# Editing an antibody Fv against a Mesorhizobium DUF982 protein

## The starting complex

The starting design was an antibody Fv modelled against a DUF982 domain-containing protein from an unclassified Mesorhizobium.

Target: MSGIAYPGDLALLKQVFDRVCAEAGISVSSEQAERLSMTAMALFSDGEFDEAVLYERLRLVARSLPRKDRA

Starting design: VH: QVQLKESGPGLVAPSQSLSITCTVSGFSSTDPRDHWVRQPPGKGLEWLGVINGSGNTGYNSALMSRVSISKDNSKSQVFLKMKSLQTDDTAMYYCARMFMSVLTNVYGMNYWGQGTSVTVSS VL: QAVVTQESALTTSPGETVTLTCRSSTGAVTTSHFANWVQEKPDHLFTGLIGGTSNRFPGVPARFSGSLIGDKAALTITGAQTEDEAIYFCALFYNRNRVFGGGTKLTVL

Predicted complex (target, then binder):
């Protein structure tokens, strides 16, 4: 009907984002999580709602993020 | 910070059309989604519709035959048009910007304009 | 047509905990309704409090919390303050529509 995302699409984005953070060891309070979230919102804004595509794209971005390995 | 300001005609005759402009400033969002909401005198809020950054729209099904939302991204303006106005369309009309964050899982109308009064009267 | 129902008015005192509720005519409120809570102060000053059932917008005081209680969405103010005197609207998402409740006038005495 319209190109506006439905609640299910938003919930899916959150699920994929959380999954990628968990698999990559990225804390939600980290700079890495903030950068990943910007990519997730950009994909969503461009109309990407496919779970597999969202997951793969975010997974690749997460691998390229600098690690916070200093304490 | 994000600020929204509505500008409209104030007084409209019955059967005529309404045009309201929402001007948005102080903005920094990757997916601007702007809503129109109205409040008739002595009543609660009624959602009219939404437009996203790409110009895709969604409407209140009870009003969708009369409501049109559009935008001009170059001027940071969102427009509400309603046709065939009647006296019960008298209301305060608001634009509101949706805040969305997958990081904090917050989705909703966070920032509101001050509203503009529209009276439909002969 | 979905109807969203809220208490018309509630009275509380500073320091007390008060819970406002939001009921759907279609059945139990779930996270799929994306419950929003909005505060209206004089004159027509609207600000968002809660989006997506339980999540506060940036800058919203921690005393405001959202939840599902039984079949309703709820806004709880823990330790109400005098500046919390306002009208509170909930909104529920239904398919392509968003439906507001009638609003609850909260008085803090």
């Amino acid at each position: 009907m319209s190109g506006i995302a439905y609640p299910g699409d938003l919930a899916l984005l959150k699920q994929v984002f959380d999954r990628v953070c968990a698999e990559a060891g990225i804390s939600v309070s980290s700079e890495q999580a903030e950068r990943l979230s910007m990519t997730a919102m950009a994909l969503f804004s461009d109309g990407e709602f496919d779970e597999a595509v969202l997951y793969e794209r975010l997974r690749l971005v997460a691998r390229s993020l600098p690690r916070k390995d200093r304490a | 910070q994000v600020q929204l300001k509505e500008s409209g005609p104030g007084l409209v005759a019955p059967s005529q059309s309404l045009s309201i402009t929402c001007t948005v400033s102080g903005f920094s969002s990757t997916d601007p989604r702007d809503h129109w909401v109205r409040q008739p005198p002595g009543k609660g809020l009624e959602w009219l519709g939404v437009i996203n950054g790409s110009g895709n729209t969604g409407y209140n099904s009870a009003l969708m035959s009369r409501v049109s939302i559009s935008k001009d991204n170059s001027k940071s303006q969102v427009f509400l048009k309603m046709k065939s106005l009647q006296t019960d369309d008298t209301a305060m009309y608001y634009c509101a910007r949706m805040f969305m964050s997958v990081l904090t899982n917050v989705y909703g109308m966070n920032y509101w304009g001050q509203g503009t009064s529209v009276t439909v009267s002969s | 047509q979905a109807v969203v129902t809220q208490e018309s008015a509630l009275t509380t005192s500073p320091g007390e905990t008060v819970t406002l509720t939001c009921r759907s005519s279609t059945g139990a409120v779930t996270t799929s309704h994306f419950a929003n809570w909005v505060q209206e102060k004089p004159d027509h000053l609207f600000t968002g409090l809660i989006g997506g059932t339980s999540n506060r917008f940036p800058g919203v005081p921690a005393r405001f919390s959202g939840s599902l209680i039984g079949d309703k969405a709820a806004l709880t103010i823990t330790g109400a303050q005098t500046e919390d005197e306002a009208i509170y609207f909930c909104a529920l998402f239904y398919n392509r529509n968003r439906v507001f409740g009638g609003g609850t006038k909260l008085t803090v005495l």

Numbering is sequential along each chain. Structures were computed, and every verdict on binding is a prediction from the modelled interface, not a measurement.

CDR-H3 lay against the target's helices, with heavy-chain Val102 among target Leu13, Lys14, Phe17, Ser37 and Met41, and heavy-chain Leu103 against target Phe17, Ala33 and Glu34. CDR-H2 covered target Gly3 and Ile4 in the N-terminal loop, while heavy-chain Asp31 hydrogen-bonded to target Ser45. The light chain met target Tyr6, Pro7 and Leu10.

## The CDR-H3 tip and surrounding loops

Step 1 changed heavy-chain Leu103 to Glu, light-chain Phe34 to Leu and light-chain Asn95 to Asp. Predicted affinity was lower. The glutamate gained a backbone hydrogen bond to target Lys14 and kept Phe17, but lost Ala33 and Glu34; a carboxylate may sit poorly between an aromatic ring and another acid. The light-chain leucine also lost target Leu10.

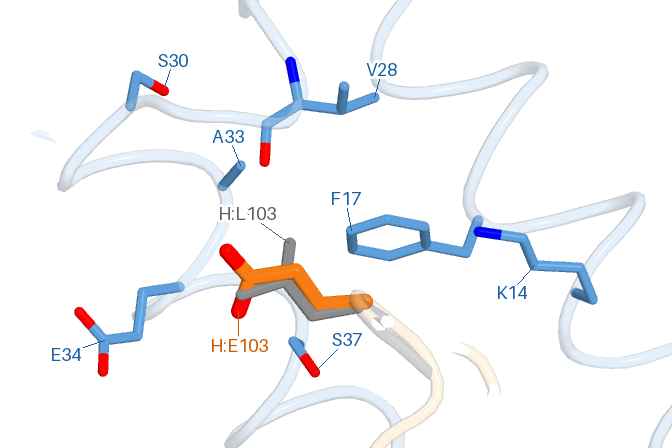
Heavy-chain Leu103 to Glu near target Phe17, Ala33 and Glu34, with the old side chain gray, the new one orange and target residues blue. Only one of the repeated predictions is pictured each time, with dashes for its possible hydrogen bonds; the description keeps to bonds found in a majority of the models.

Step 2 paired heavy-chain Asn56 to Ser with heavy-chain Leu103 to Glu. By the model, this was less likely to bind than the starting design. The original residues had packed against the target's N-terminal loop and Phe17, respectively, but the variant could not be placed reliably, leaving its contacts unknown.

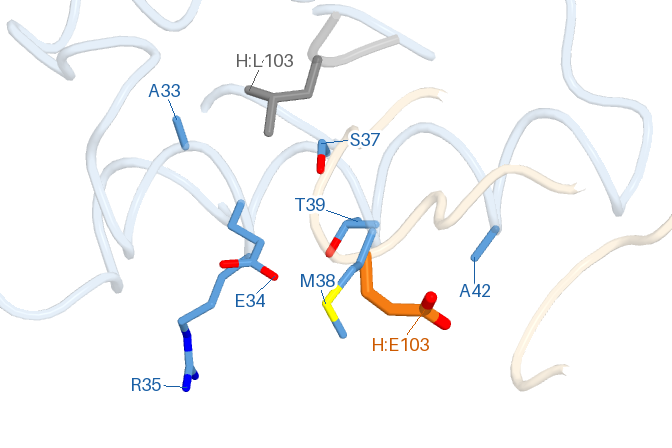
Heavy-chain Leu103 to Glu, laid onto the earlier pose, near target Ala33, Glu34 and Ser37.

Step 3 took heavy-chain Thr57 to His, Gly58 to Thr and Asn105 to Gln. The combination was computed to be unfavorable. The first two positions had grazed target Ile4, and the third had rested on Lys14. No dependable pose emerged to explain the result.

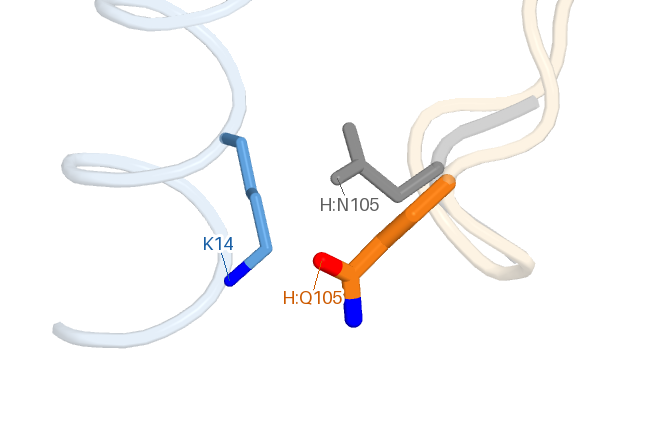
Heavy-chain Asn105 to Gln beside target Lys14.

In step 4, heavy-chain Ser54 to Lys, heavy-chain Asn105 to Phe and light-chain Phe34 to Leu gave lower predicted affinity. These sites had bordered target Ser45, Lys14 and Pro7, respectively. Again the pose was uncertain, so crowding by the new phenylalanine is only a conjecture.

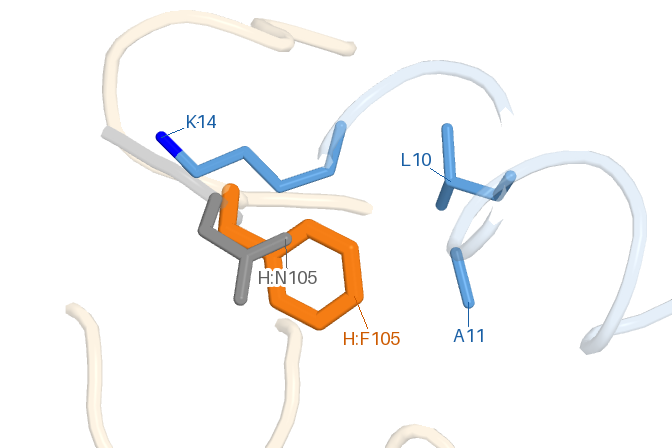
Heavy-chain Asn105 to Phe near target Leu10, Ala11 and Lys14.

Step 5 combined heavy-chain Gly58 to Asp, heavy-chain Asn105 to Gly and light-chain Phe34 to Tyr. Predicted affinity was higher, and all three were carried forward in the best design so far. The aspartate hydrogen-bonded to target Tyr6, a contact glycine had lacked, and heavy-chain Asn52 and Asn56 bonded to the backbone of target Gly3 and Ser2. This anchoring may have outweighed reduced packing on target Leu10 and Lys14 and the lost bond to Ser45, though no edit was isolated.

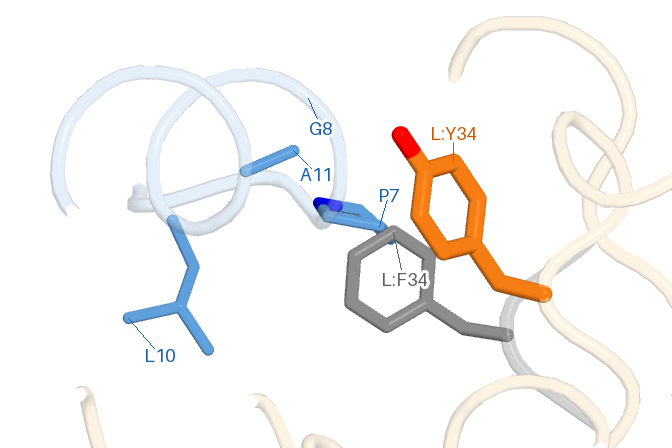
Light-chain Phe34 to Tyr near target Pro7, Gly8 and Leu10.

## Around target Pro7, Phe17 and Ser45

Step 6 changed heavy-chain Leu103 to Gly, light-chain Tyr34 to Phe and light-chain Phe93 to Ile. The variant was far less likely to bind, by the model. Both light-chain replacements still met target Pro7, but glycine had no side chain to cover Phe17, Ala33 and Ser37. Heavy-chain Tyr107 also lost its hydrogen bond to the target Ala5 backbone and its packing on Ala5 and Tyr6.

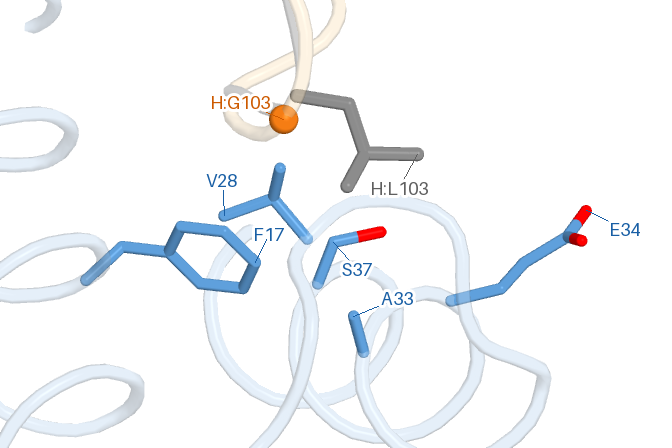
Heavy-chain Leu103 to Gly near target Phe17, Ala33 and Ser37.

Step 7 took heavy-chain Asp31 to Asn, Met98 to Ser and Val106 to Thr, and was computed to be unfavorable. The asparagine added a hydrogen bond to the target Ser45 backbone, while the other two sites made little target contact before or after. The contacts do not explain the decline.

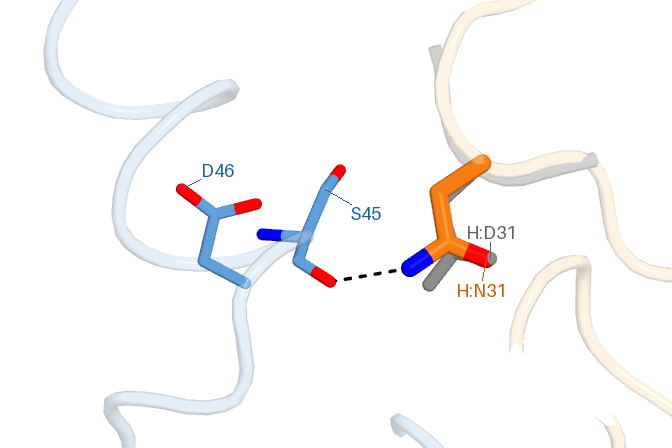
Heavy-chain Asp31 to Asn beside target Ser45 and Asp46.

With heavy-chain Asp31 to Gln and light-chain Arg96 to Tyr in step 8, predicted affinity was essentially unchanged, and neither edit was kept. The glutamine still lay against target Ser45. The tyrosine packed on target Tyr6 without arginine's hydrogen bond, suggesting that this bond was dispensable or offset by small gains elsewhere.

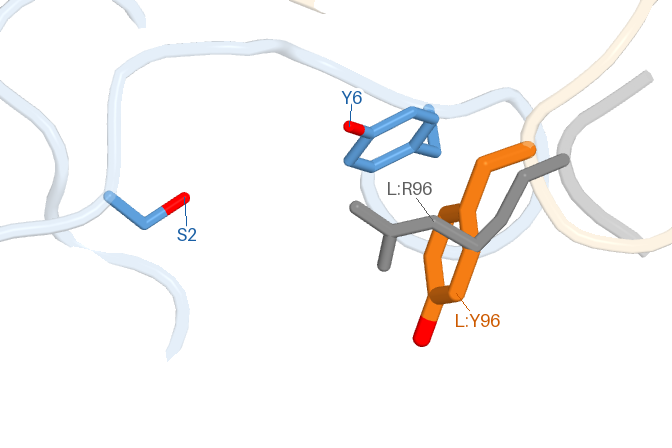
Light-chain Arg96 to Tyr near target Ser2 and Tyr6.

Step 9 changed heavy-chain Arg33 to Val and Leu103 to Ile. The model judged it more likely to bind, and both edits entered the best design so far. Isoleucine preserved the packing on target Phe17 and Ser37 and the backbone bond to Lys14, but lost Ala33. Valine made no lasting contact where arginine had brushed target Gly3, Ala5 and Ser45. Removing a poorly partnered charge may have helped, but the contacts offer no clear explanation.

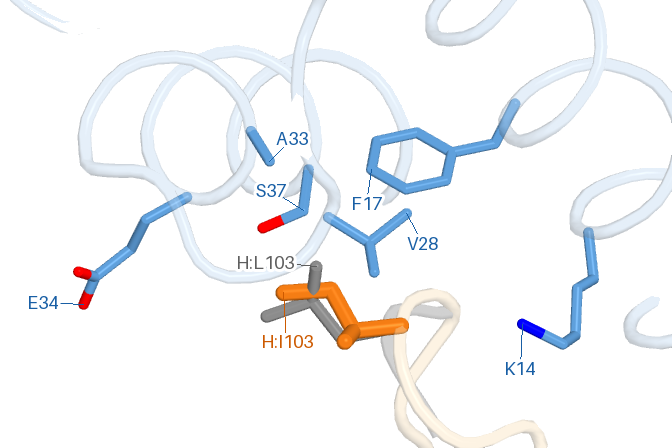
Heavy-chain Leu103 to Ile near target Lys14, Phe17 and Ser37.

Step 10 introduced heavy-chain Val102 to Leu, Thr104 to Tyr and Tyr107 to His. Predicted affinity fell. Leucine kept valine's partners, and the new tyrosine found no stable contact. Histidine stayed on target Pro7 and Leu10 but lost Ala5 and Tyr6, including the backbone hydrogen bond, plausibly because it is shorter. Heavy-chain Ile103 also lost its bond to target Lys14.

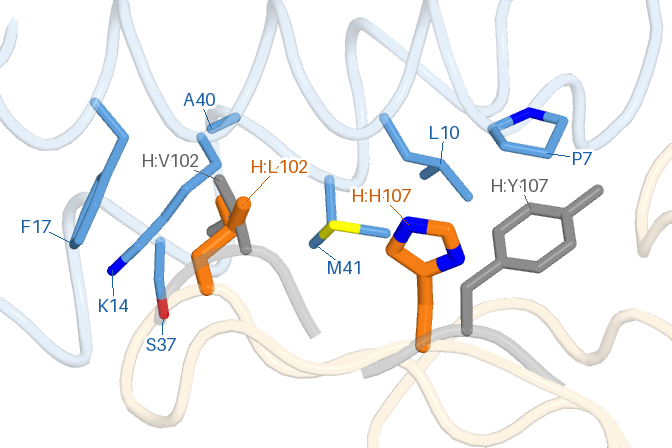
Heavy-chain Val102 to Leu and Tyr107 to His near target Pro7, Leu10, Phe17 and Met41.

Step 11 combined heavy-chain Asp31 to Asn, heavy-chain Val106 to Leu and light-chain Phe93 to Trp, a set computed to be strongly unfavorable. The heavy-chain replacements kept their old contacts, and tryptophan reached target Tyr6 as well as Pro7. Its bulk may have disturbed the fit, since heavy-chain Met100 left target Leu10 and heavy-chain Asn56 left target Ser2.

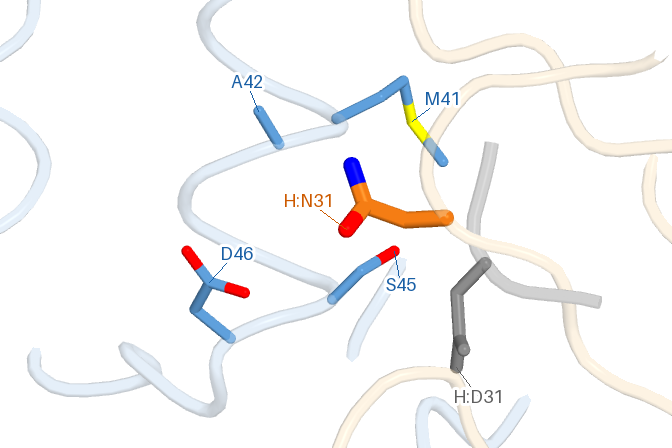
Heavy-chain Asp31 to Asn near target Ala42, Ser45 and Asp46.

In step 12, light-chain Phe93 to Asn and Arg98 to Trp left the design less likely to bind, by the model. Asparagine lost target Pro7, which the tryptophan picked up from a previously unengaged position. Aromatic rings pack well on proline, but this relocated ring apparently did not compensate.

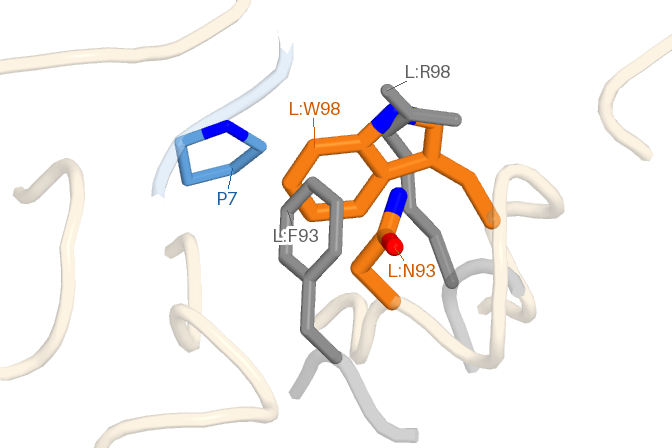
Light-chain Phe93 to Asn and Arg98 to Trp around target Pro7.

## CDR-H2 and the neighboring contact patches

Step 13 changed heavy-chain Asn56 to Thr and Gly105 to Arg. Predicted affinity was lower. Threonine traded target Ser2 for Ile4 while keeping Gly3. Arginine packed against target Lys14, which glycine had only skimmed, bringing like charges together at a possible cost. Heavy-chain Met100 also lost target Leu10.

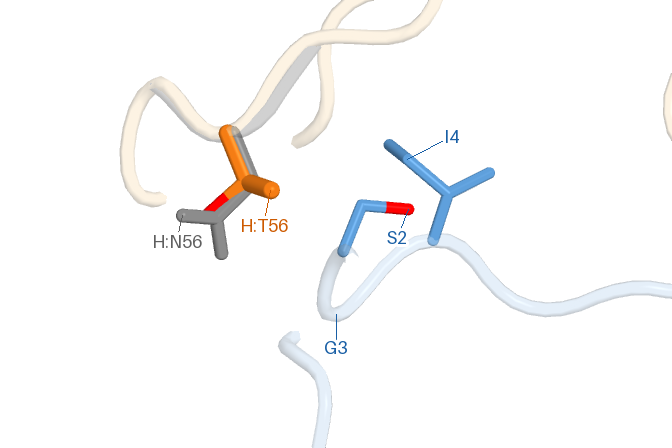
Heavy-chain Asn56 to Thr near target Ser2, Gly3 and Ile4, with the old binder laid onto the new pose.

Step 14 made heavy-chain Asp58 to Leu, heavy-chain Ile103 to Pro and light-chain Tyr34 to Asn. Predicted affinity dropped sharply. Leucine packed on target Ile4 and Tyr6 but could not replace aspartate's hydrogen bond, and asparagine lost target Pro7. Proline kept isoleucine's contacts yet may have distorted the loop, as heavy-chain Val102 stopped packing on target Lys14 and Ser37.

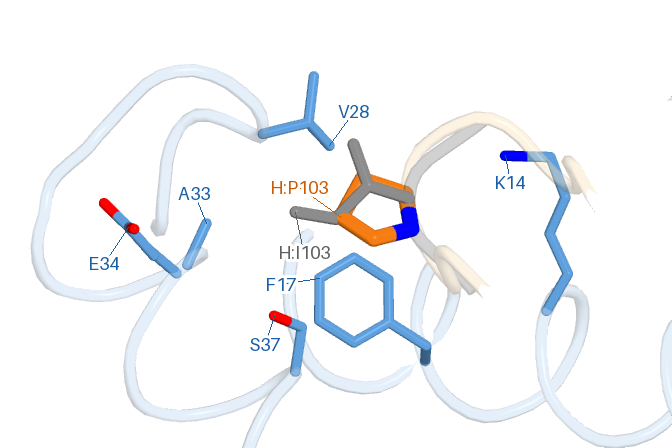
Heavy-chain Ile103 to Pro near target Lys14, Phe17 and Ser37.

Step 15, comprising heavy-chain Asn56 to Ser, heavy-chain Thr57 to Ala and light-chain Tyr34 to Leu, was computed to be unfavorable. Leucine retained target Pro7 and alanine remained peripheral, but the shorter serine gave up packing on target Ser2 and Gly3. Heavy-chain Asp58 and Tyr107 lost their bonds to target Tyr6 and Ala5, suggesting a looser hold on that loop.

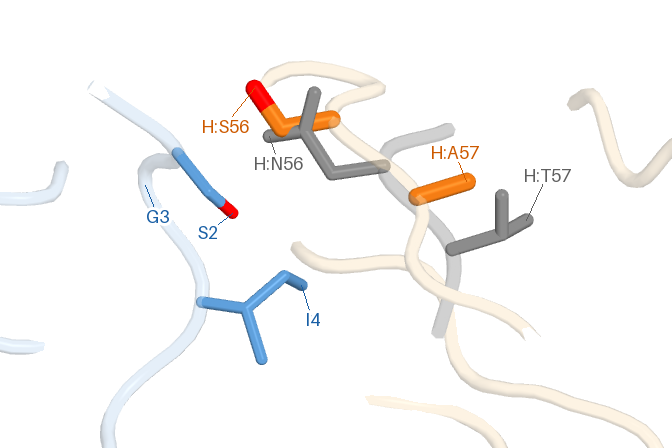
Heavy-chain Asn56 to Ser and Thr57 to Ala near target Ser2, Gly3 and Ile4.

Step 16 changed heavy-chain Ile103 to Trp, light-chain Phe93 to Val and light-chain Arg96 to Lys. By the model, binding became much less likely. Tryptophan added target Glu34 to isoleucine's partners, and lysine stayed on Tyr6. Valine lost target Pro7, a plausible contributor alongside the tryptophan's bulk.

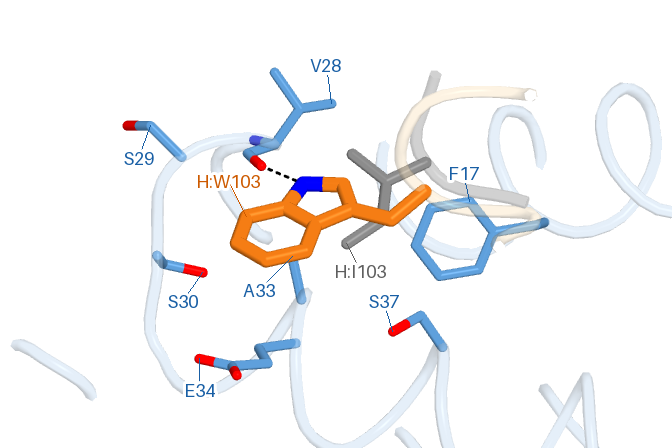
Heavy-chain Ile103 to Trp near target Phe17, Glu34 and Ser37.

Step 17 took heavy-chain Asp31 to His and Asp58 to Phe, giving far lower predicted affinity. Histidine stayed on target Ser45, but phenylalanine exchanged the Tyr6 hydrogen bond for packing on target Met1, Ser2 and Ala5. The pose shifted, and heavy-chain Asn52 and Asn56 lost target Gly3, consistent with the ring disrupting this polar patch.

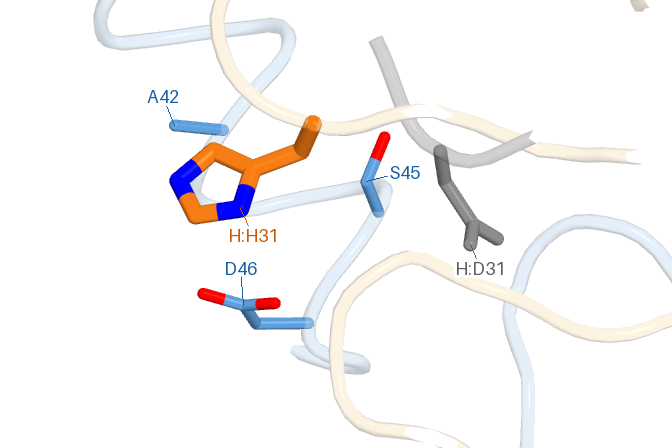
Heavy-chain Asp31 to His near target Ala42, Ser45 and Asp46.

## What the target favors

The best design overall came from step 9, carrying heavy-chain Arg33 to Val, Gly58 to Asp, Leu103 to Ile and Asn105 to Gly, plus light-chain Phe34 to Tyr. It was far more likely to bind than the start, by the model, though confidence in its interface was only moderate.

Final design: VH: QVQLKESGPGLVAPSQSLSITCTVSGFSSTDPVDHWVRQPPGKGLEWLGVINGSGNTDYNSALMSRVSISKDNSKSQVFLKMKSLQTDDTAMYYCARMFMSVITGVYGMNYWGQGTSVTVSS VL: QAVVTQESALTTSPGETVTLTCRSSTGAVTTSHYANWVQEKPDHLFTGLIGGTSNRFPGVPARFSGSLIGDKAALTITGAQTEDEAIYFCALFYNRNRVFGGGTKLTVL

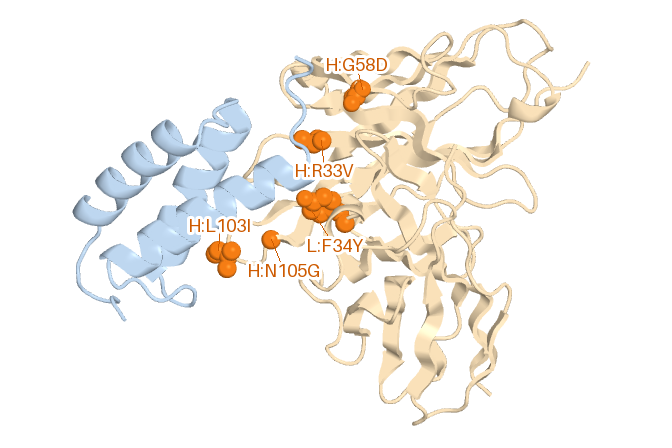
The final complex, with the target pale blue, the binder pale orange and side chains differing from the start as orange spheres.

On the target's helices, the predictions favor moderately sized aliphatic side chains: heavy-chain Met100 against target Leu10 and Phe44, and heavy-chain Val102 and Ile103 against target Phe17 and Ser37. Along the target's N-terminal loop, they favor polar partners, namely heavy-chain Asn52 and Asn56, heavy-chain Asp58 bonded to target Tyr6, and heavy-chain Tyr107 bonded to the target Ala5 backbone. Around target Pro7, they favor the rings of light-chain Tyr34 and Phe93.

The predictions argue against Glu, Gly, Pro or Trp at heavy-chain 103, hydrophobic replacements for heavy-chain Asp58, large side chains at heavy-chain 105, and the tested replacements for light-chain Phe93. Because every step combined edits, these preferences remain inferences about individual positions.